Mutating an antibody Fv against TraD

The target is conjugal transfer protein TraD, possibly a single domain of it: MRKPRDIDSELAALEAKAKTLKERRVRQLGELVIATGADALDADILAGALLGAVAMKDAGAKEGWRKAGAAFFRSKERKSAPRSERQPDGTLPLDGGAASH

The starting Fv, with VH and VL each numbered sequentially: VH: DVQLQESGPSLVKPSQTLSLTCSVTGDSIEYKAWSWIRKFPGNRLEYMGYVAVGGNTVYNPSLKSRISITRDTSKNQYYLDLNSVTTEDTATYYCANRLLDYWGQGTLVTVSA VL: DIVLTQSPATLSVTPGNSVSLSCRASQSVNNVLHWYQQKSHESPRLLIKYADELLSGIPSRFSGSGSGTDFTLSINSVETEDFGMYFCQQYYNVLFTFGGGTKLEIK

Modelled complex:
Amino acid sequence: MRKPRDIDSELAALEAKAKTLKERRVRQLGELVIATGADALDADILAGALLGAVAMKDAGAKEGWRKAGAAFFRSKERKSAPRSERQPDGTLPLDGGAASH
Amino acid sequence: DVQLQESGPSLVKPSQTLSLTCSVTGDSIEYKAWSWIRKFPGNRLEYMGYVAVGGNTVYNPSLKSRISITRDTSKNQYYLDLNSVTTEDTATYYCANRLLDYWGQGTLVTVSA
Amino acid sequence: DIVLTQSPATLSVTPGNSVSLSCRASQSVNNVLHWYQQKSHESPRLLIKYADELLSGIPSRFSGSGSGTDFTLSINSVETEDFGMYFCQQYYNVLFTFGGGTKLEIK
Repeated sequence: MRKPRDIDSELAALEAKAKTLKERRVRQLGELVIATGADALDADILAGALLGAVAMKDAGAKEGWRKAGAAFFRSKERKSAPRSERQPDGTLPLDGGAASH
Repeated sequence: DVQLQESGPSLVKPSQTLSLTCSVTGDSIEYKAWSWIRKFPGNRLEYMGYVAVGGNTVYNPSLKSRISITRDTSKNQYYLDLNSVTTEDTATYYCANRLLDYWGQGTLVTVSA
Repeated sequence: DIVLTQSPATLSVTPGNSVSLSCRASQSVNNVLHWYQQKSHESPRLLIKYADELLSGIPSRFSGSGSGTDFTLSINSVETEDFGMYFCQQYYNVLFTFGGGTKLEIK
């Protein structure tokens, strides 16, 4: 059986780790904005785009976003879909339309 | 597992255009932003700019419209063109992702008559 | 534009001793300040994110501190593989900037 002081030291270490992980999560959201280049948008435009995303109820539009996001994260699949030069950004392969704000 | 590799000429004459290619493997360039950075003799680093989704770019104002960064998603490559170079543009050029946690090996470009 | 000023420009140190490298920003960058190491003929290597977050695989003798405008990279008990250039970098603004670097060299 551990002494009470050893258990308190372990609890403090776990709490410090949890705080670090929570801070990392917030930083990762900011890094997503930067890694996409969205940090160059005016703040009003970025906020408006995010509000539009939160309000979106159309499952087809959300699936289009999910596919683009999966490609960004390399989420479980390695694939290279060849694209011709000057291909417009935001091309969605299966629904036939660009989903952009 | 993401790898970036610079390629292009190591010697460019003054007034010409310096053109470099970055080949990216292990990740698609389509939905991310990708950077060019250079290191001058004397170890000063300069962030040159980036190209992002839609071909949208942000450039360092110090390069005053001499710079163009473009991409080709079908080749998974992006490019640097720097116009009207002078000897002051002699540097080691790096490609990197936007967050600068993945860097290419760097390529030395000398601008000399 | 955010100017990052590193000092000293050169640090000479005997292995086993500890050093601190300074980075000062011309305006607040909160904690969005990173540190890189670059050895001869290598690409820069990210050591510390957000002033104090040590990346996985970086030796624990490296640490960072500071916020706002004043930042410090510390190396406890410098080893021979630590010699090289150290750069601070901010990405608080869209246009990233680097400090002028500190060369860590053997005394």

All structures and effects on binding described here are computed, and none is measured.

The first variant pairs VH K32N with VL N31S and is predicted to be harmless, level with the starting design. VH Lys32 rests against target Phe72 and hydrogen-bonds to its backbone. In a shifted pose, asparagine keeps the packing but loses the bond, while VL Ser31 gives up a faint contact with target Arg27. Neither lost contact appears essential. The starting design remains the running best.

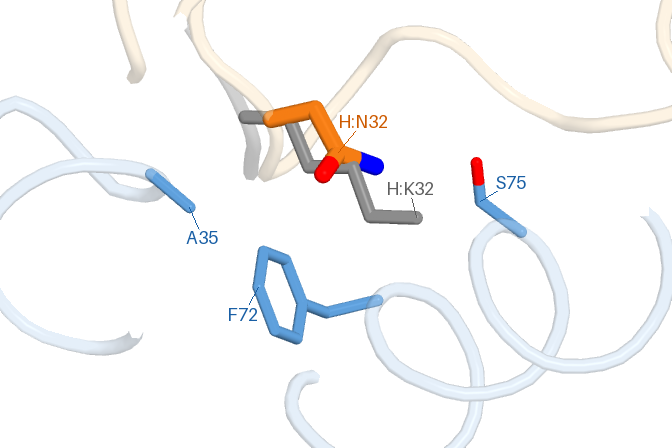
VH K32N near target Ala35, Phe72 and Ser75, with the old side chain gray, the new one orange and target residues blue. The close-ups each come from a single predicted structure, whose polar contacts are dashed; only those that persist from model to model count as bonds in the text.

VH Y31L with VH L99A comes out far behind in the prediction. VH Tyr31 covers target Ala68, Ala71 and Phe72, and VH Leu99 lies against target Glu31, Ile34 and Ala35. The variant cannot be placed reliably, so its contacts are unknown. Smaller side chains plausibly cover these two helical patches less well, though either mutation could be responsible. Both are dropped.

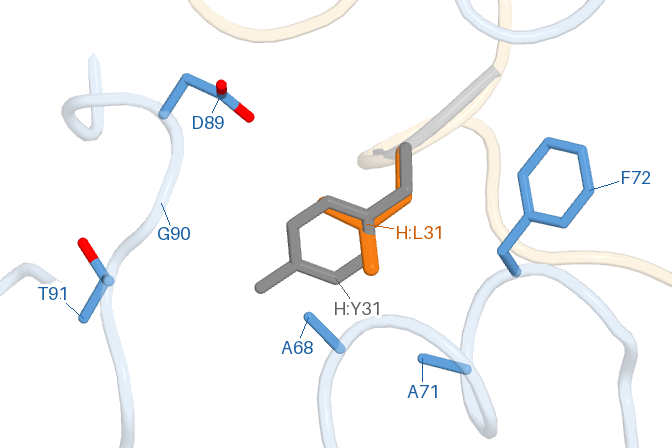
VH Y31L beside target Ala68, Ala71 and Phe72.

On its own, VH K32F is predicted to be harmful. A phenylalanine side chain cannot make lysine's hydrogen bond to the backbone of target Phe72, and no dependable pose emerges. Since asparagine loses that bond without evident cost, the bulky ring is the likelier problem. The running best keeps lysine.

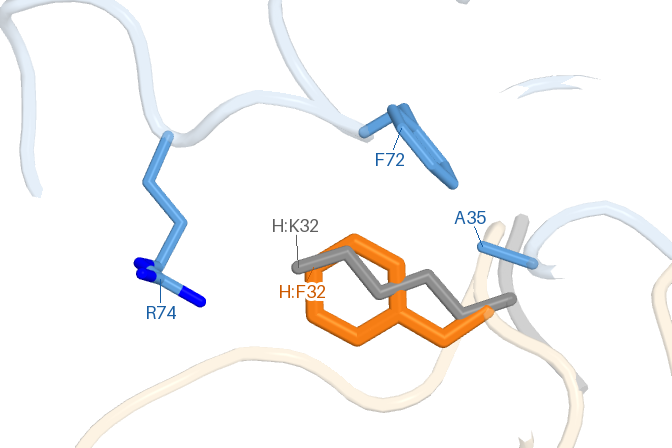
VH K32F with target Ala35, Phe72 and Arg74.

VH Y50F, in CDR-H2, comes out ahead in the prediction and becomes the running best. The pose moves, but both rings sit against target Gly37, so the contacts do not explain the gain. One possibility is that removing the hydroxyl avoids burying a polar group without a partner.

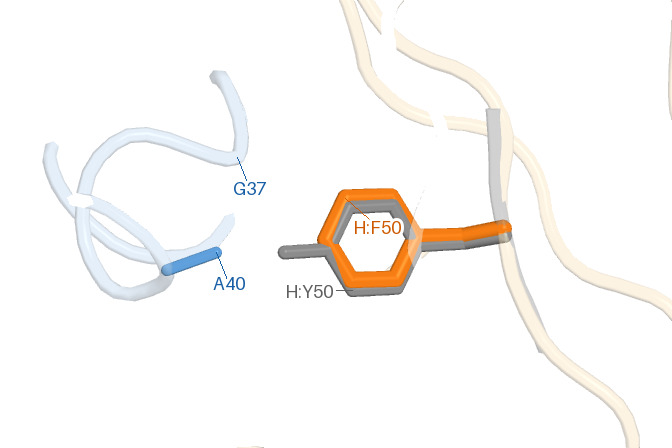
VH Y50F next to target Gly37 and Ala40.

On this new background, VL Y50R is predicted to be harmful and is discarded. VL Tyr50 lies against target Arg27 and Glu31 and hydrogen-bonds to the latter. Arginine forms a salt bridge with Glu31 but brings its positive charge close to Arg27. As the pose shifts, VH Ala33 loses its backbone hydrogen bond with target Ala35, and VH Leu99 leaves target Glu31. A neutral ring seems to suit these neighboring opposite charges better.

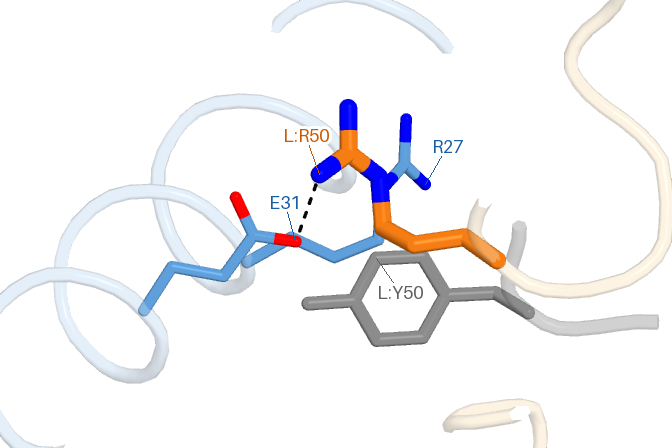
VL Y50R with target Arg27 and Glu31.

With VH G26P, the prediction is essentially unchanged. The glycine only brushes target Ser75, and proline has no lasting contact. The pose adjusts and VH Tyr102 meets target Arg78, to no net benefit. The mutation is not carried forward.

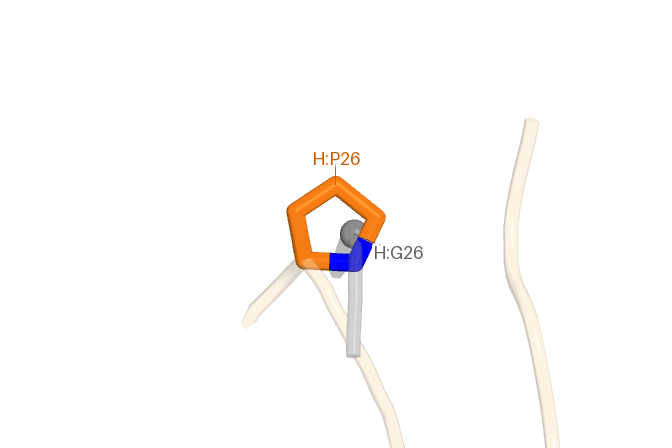
VH G26P, with no target residue near enough to be drawn.

VH D101R together with VL N31Y is predicted to be harmless. Neither aspartate nor arginine at VH 101 engages the target steadily, and tyrosine at VL 31 only grazes target Arg27, as asparagine does. Although the pose moves, both sites seem too peripheral for a charge reversal or an added ring to matter. The running best stands.

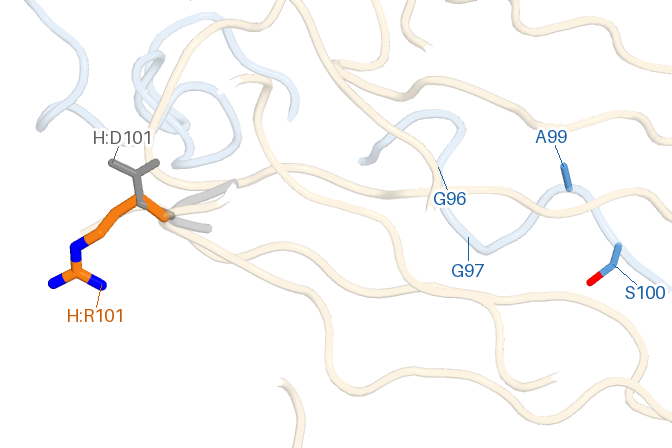
VH D101R with target Gly96, Gly97, Ala99 and Ser100.

Two CDR-H1 mutations, VH D27P and VH K32R, are together predicted to be helpful. VH Arg32 keeps lysine's packing and backbone hydrogen bond at target Phe72 and adds a bond to the backbone of target Arg74. VH Asp27 skims Arg74, while proline lightly touches both it and target Ser75. In the shifted pose, VH Gly26 gains a backbone-to-backbone hydrogen bond with target Glu77. Arginine's broad guanidinium group can bridge carbonyls, and proline may steady the binder's loop, but their contributions cannot be separated. Both join the running best.

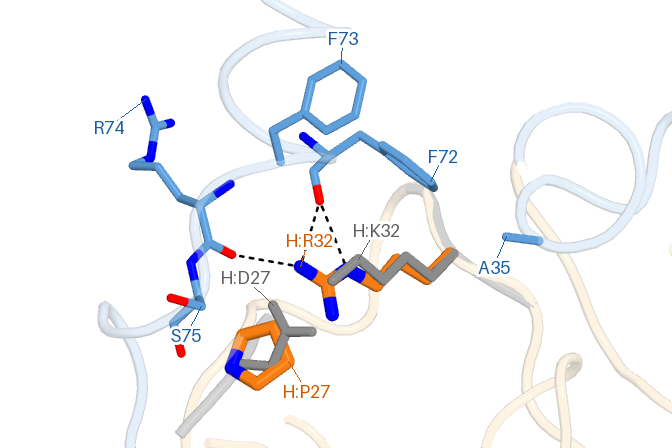
VH K32R and VH D27P with target Phe72, Phe73, Arg74 and Ser75.

Adding VL V32P and VL V94K gives a variant that comes out ahead in the prediction. VL 32 has no stable target contact as valine or proline. VL Lys94 retains valine's packing against target Asp39 and Ala40, and adds a hydrogen bond to the Ala40 backbone and a salt bridge with target Asp42. The pose shifts, bringing VH Phe50 and VH Val58 against target Ala40 and letting VL Tyr91 hydrogen-bond to target Asp39. A long, positive side chain suits this acidic stretch and offers the more visible explanation, though proline may help indirectly. The running best takes both mutations.

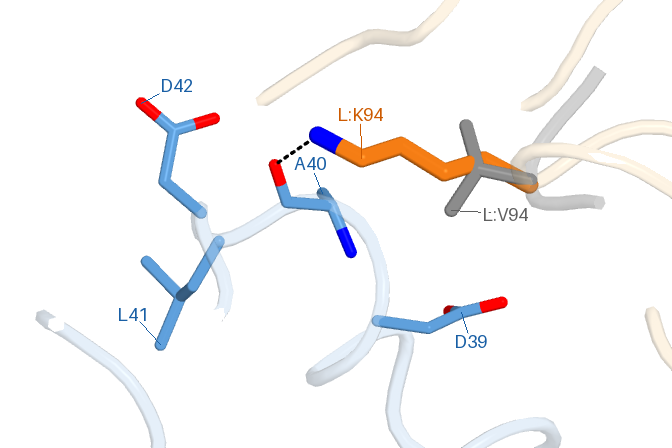
VL V94K beside target Asp39, Ala40, Leu41 and Asp42.

In CDR-H3, VH R98L is predicted to be very harmful. VH Arg98 lies across target Ile34 and Ala35 and forms a salt bridge with target Asp39. With leucine, the complex has no trustworthy pose. Hydrophobic bulk alone apparently cannot replace arginine's reach and charge, and arginine stays.

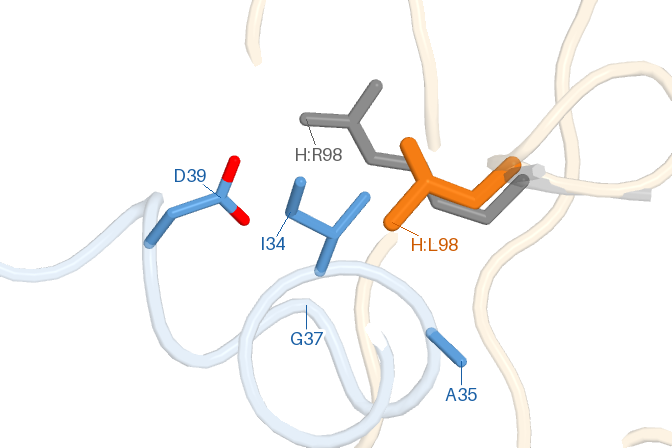
VH R98L with target Ile34, Ala35, Gly37 and Asp39.

The variant combining VH F50L and VL Y50R comes out far behind in the prediction. VH Leu50 scarcely reaches target Ala40, where phenylalanine packs. VL Arg50 replaces tyrosine's hydrogen bond to target Glu31 with a salt bridge, but sits near the like charges of target Arg24 and Arg27. In the altered pose, VH Arg98 gains a bond to the backbone of target Ile34, while VH Gly26 loses its bond with target Glu77 and VH Tyr31 leaves target Ala71 and Phe72. VL Y50R is already unfavorable alone, so repulsion probably contributes, and leucine's share is uncertain. Neither is kept.

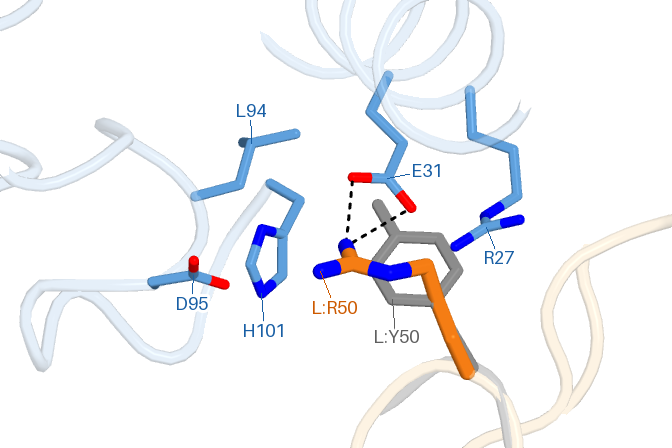
VL Y50R with target residues including Arg27 and Glu31.

VH P27E plus VH R32W is predicted to be harmful. VH Glu27 hydrogen-bonds to target Ser75, against which proline packs in the running best. VH Trp32 contacts target Phe72 and Ser75 but lacks arginine's backbone bonds. The pose changes, costing VH Gly26 its bonds with target Glu77 and Arg78, and VH Tyr31 its contact with Phe72. Taken with VH K32F, this suggests that aromatic rings fit poorly at VH 32, although losing proline may also matter. The pair is set aside.

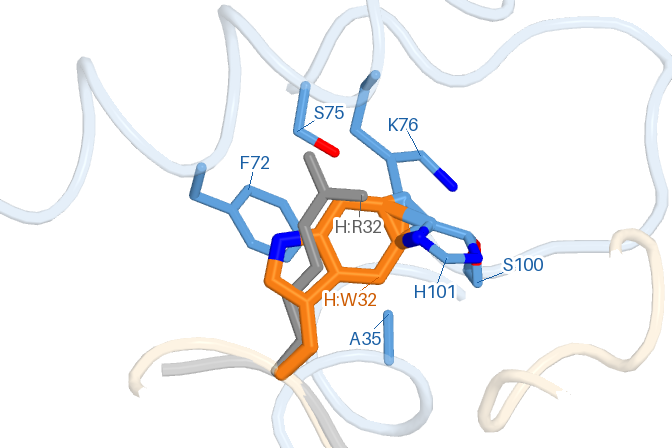
VH R32W with target Ala35, Phe72, Ser75 and Lys76.

VL E53L comes out about level in the prediction. The glutamate forms salt bridges with target Arg24 and Arg27, whereas leucine hardly reaches either, and the bridge from VL Asp52 to Arg27 also disappears. The contacts do not account for so little change, though salt bridges exposed to water often contribute little. The running best retains glutamate.

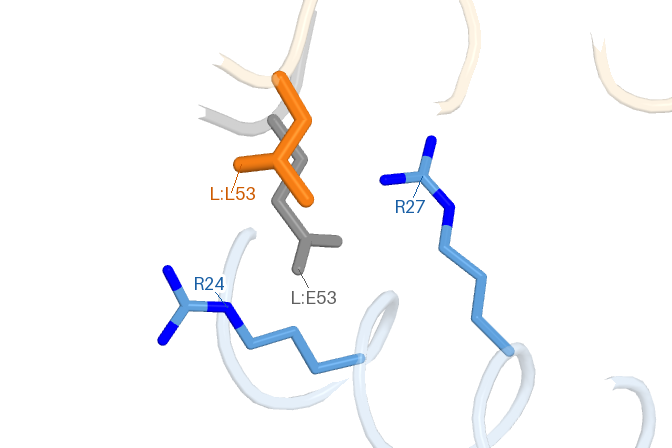
VL E53L near target Arg24 and Arg27.

Pairing VH Y31W with VL K94L puts the variant behind in the prediction. VH Trp31 covers target Ala68, Ala71 and Phe72, as tyrosine does. VL Leu94 still lies against target Asp39 and Ala40 but loses lysine's bond to the Ala40 backbone and its salt bridge with target Asp42. VH Phe50 and VH Val58 also leave Ala40, and VL Tyr91 leaves target Ile34. These losses point toward the missing lysine without ruling out an effect of tryptophan. Neither mutation is adopted.

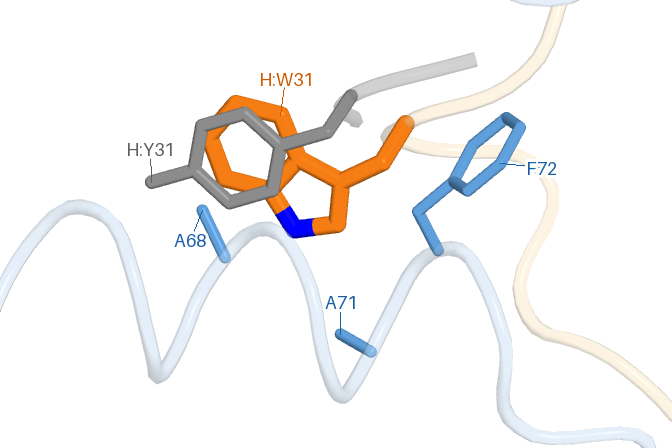
VH Y31W with target Ala68, Ala71 and Phe72.

VH G26Y and VL Y50Q are jointly predicted to be harmful. VH Tyr26 rests on target Ser75 but lacks glycine's backbone bonds with target Glu77 and Arg78. VL Gln50 contacts target Arg27 and bonds to it through its own backbone, yet loses tyrosine's hold on target Glu31. In the shifted pose, VH Arg98 bonds to the backbone of target Ile34 and VL Glu53 packs against target Arg24. However, VH Arg32, Ala33 and Thr73 lose hydrogen bonds with target Arg74, Ala35 and Arg78, respectively. Either mutation could be disturbing this network, and both are left out.

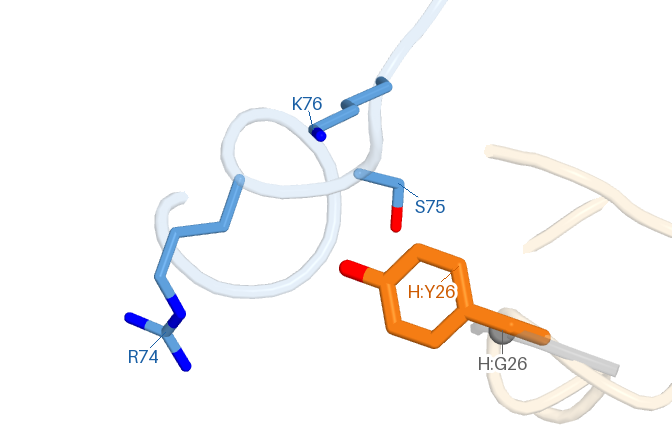
VH G26Y near target Arg74, Ser75 and Lys76.

The best design overall carries VH D27P, K32R and Y50F with VL V32P and V94K. It comes out far ahead of the start in the prediction, and its interface is modelled with moderate confidence.

Its sequence is: VH: DVQLQESGPSLVKPSQTLSLTCSVTGPSIEYRAWSWIRKFPGNRLEYMGFVAVGGNTVYNPSLKSRISITRDTSKNQYYLDLNSVTTEDTATYYCANRLLDYWGQGTLVTVSA VL: DIVLTQSPATLSVTPGNSVSLSCRASQSVNNPLHWYQQKSHESPRLLIKYADELLSGIPSRFSGSGSGTDFTLSINSVETEDFGMYFCQQYYNKLFTFGGGTKLEIK

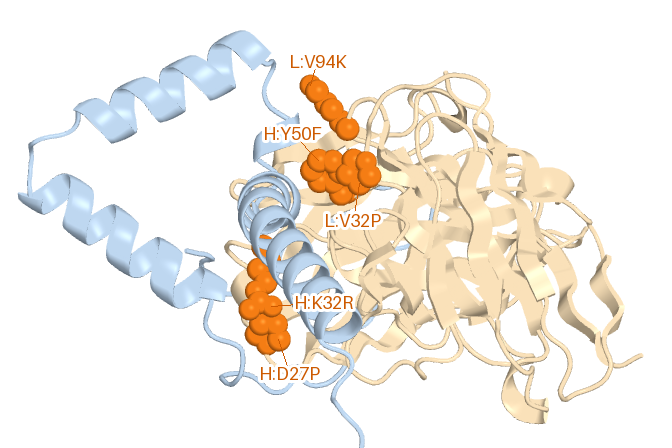
The whole final complex, with the target pale blue, the binder pale orange and side chains that differ from the start as orange spheres.

Against this target, the predictions favor long, positive side chains where they can both pack and reach an acceptor: arginine at VH 98 for target Asp39, lysine at VL 94 for target Asp42, and arginine at VH 32 for the backbone of target Phe72 and Arg74. Only the first is tested in isolation, and the other two arrive with prolines at VL 32 and VH 27. They also favor neutral packing groups: phenylalanine at VH 50 near target Ala40, tyrosine at VL 50 across target Arg27 and Glu31 and, on evidence from paired mutations, tyrosine at VH 31 and leucine at VH 99 on the helical patches. Glycine at VH 26 appears worth keeping once its backbone pairs with the target loop, while VL 31, VL 53 and VH 101 tolerate the changes tried. The predictions disfavor aromatic rings at VH 32, a positive charge at VL 50 beside target Arg27, and leucine in place of the charged residues that reach target Asp39 and Asp42.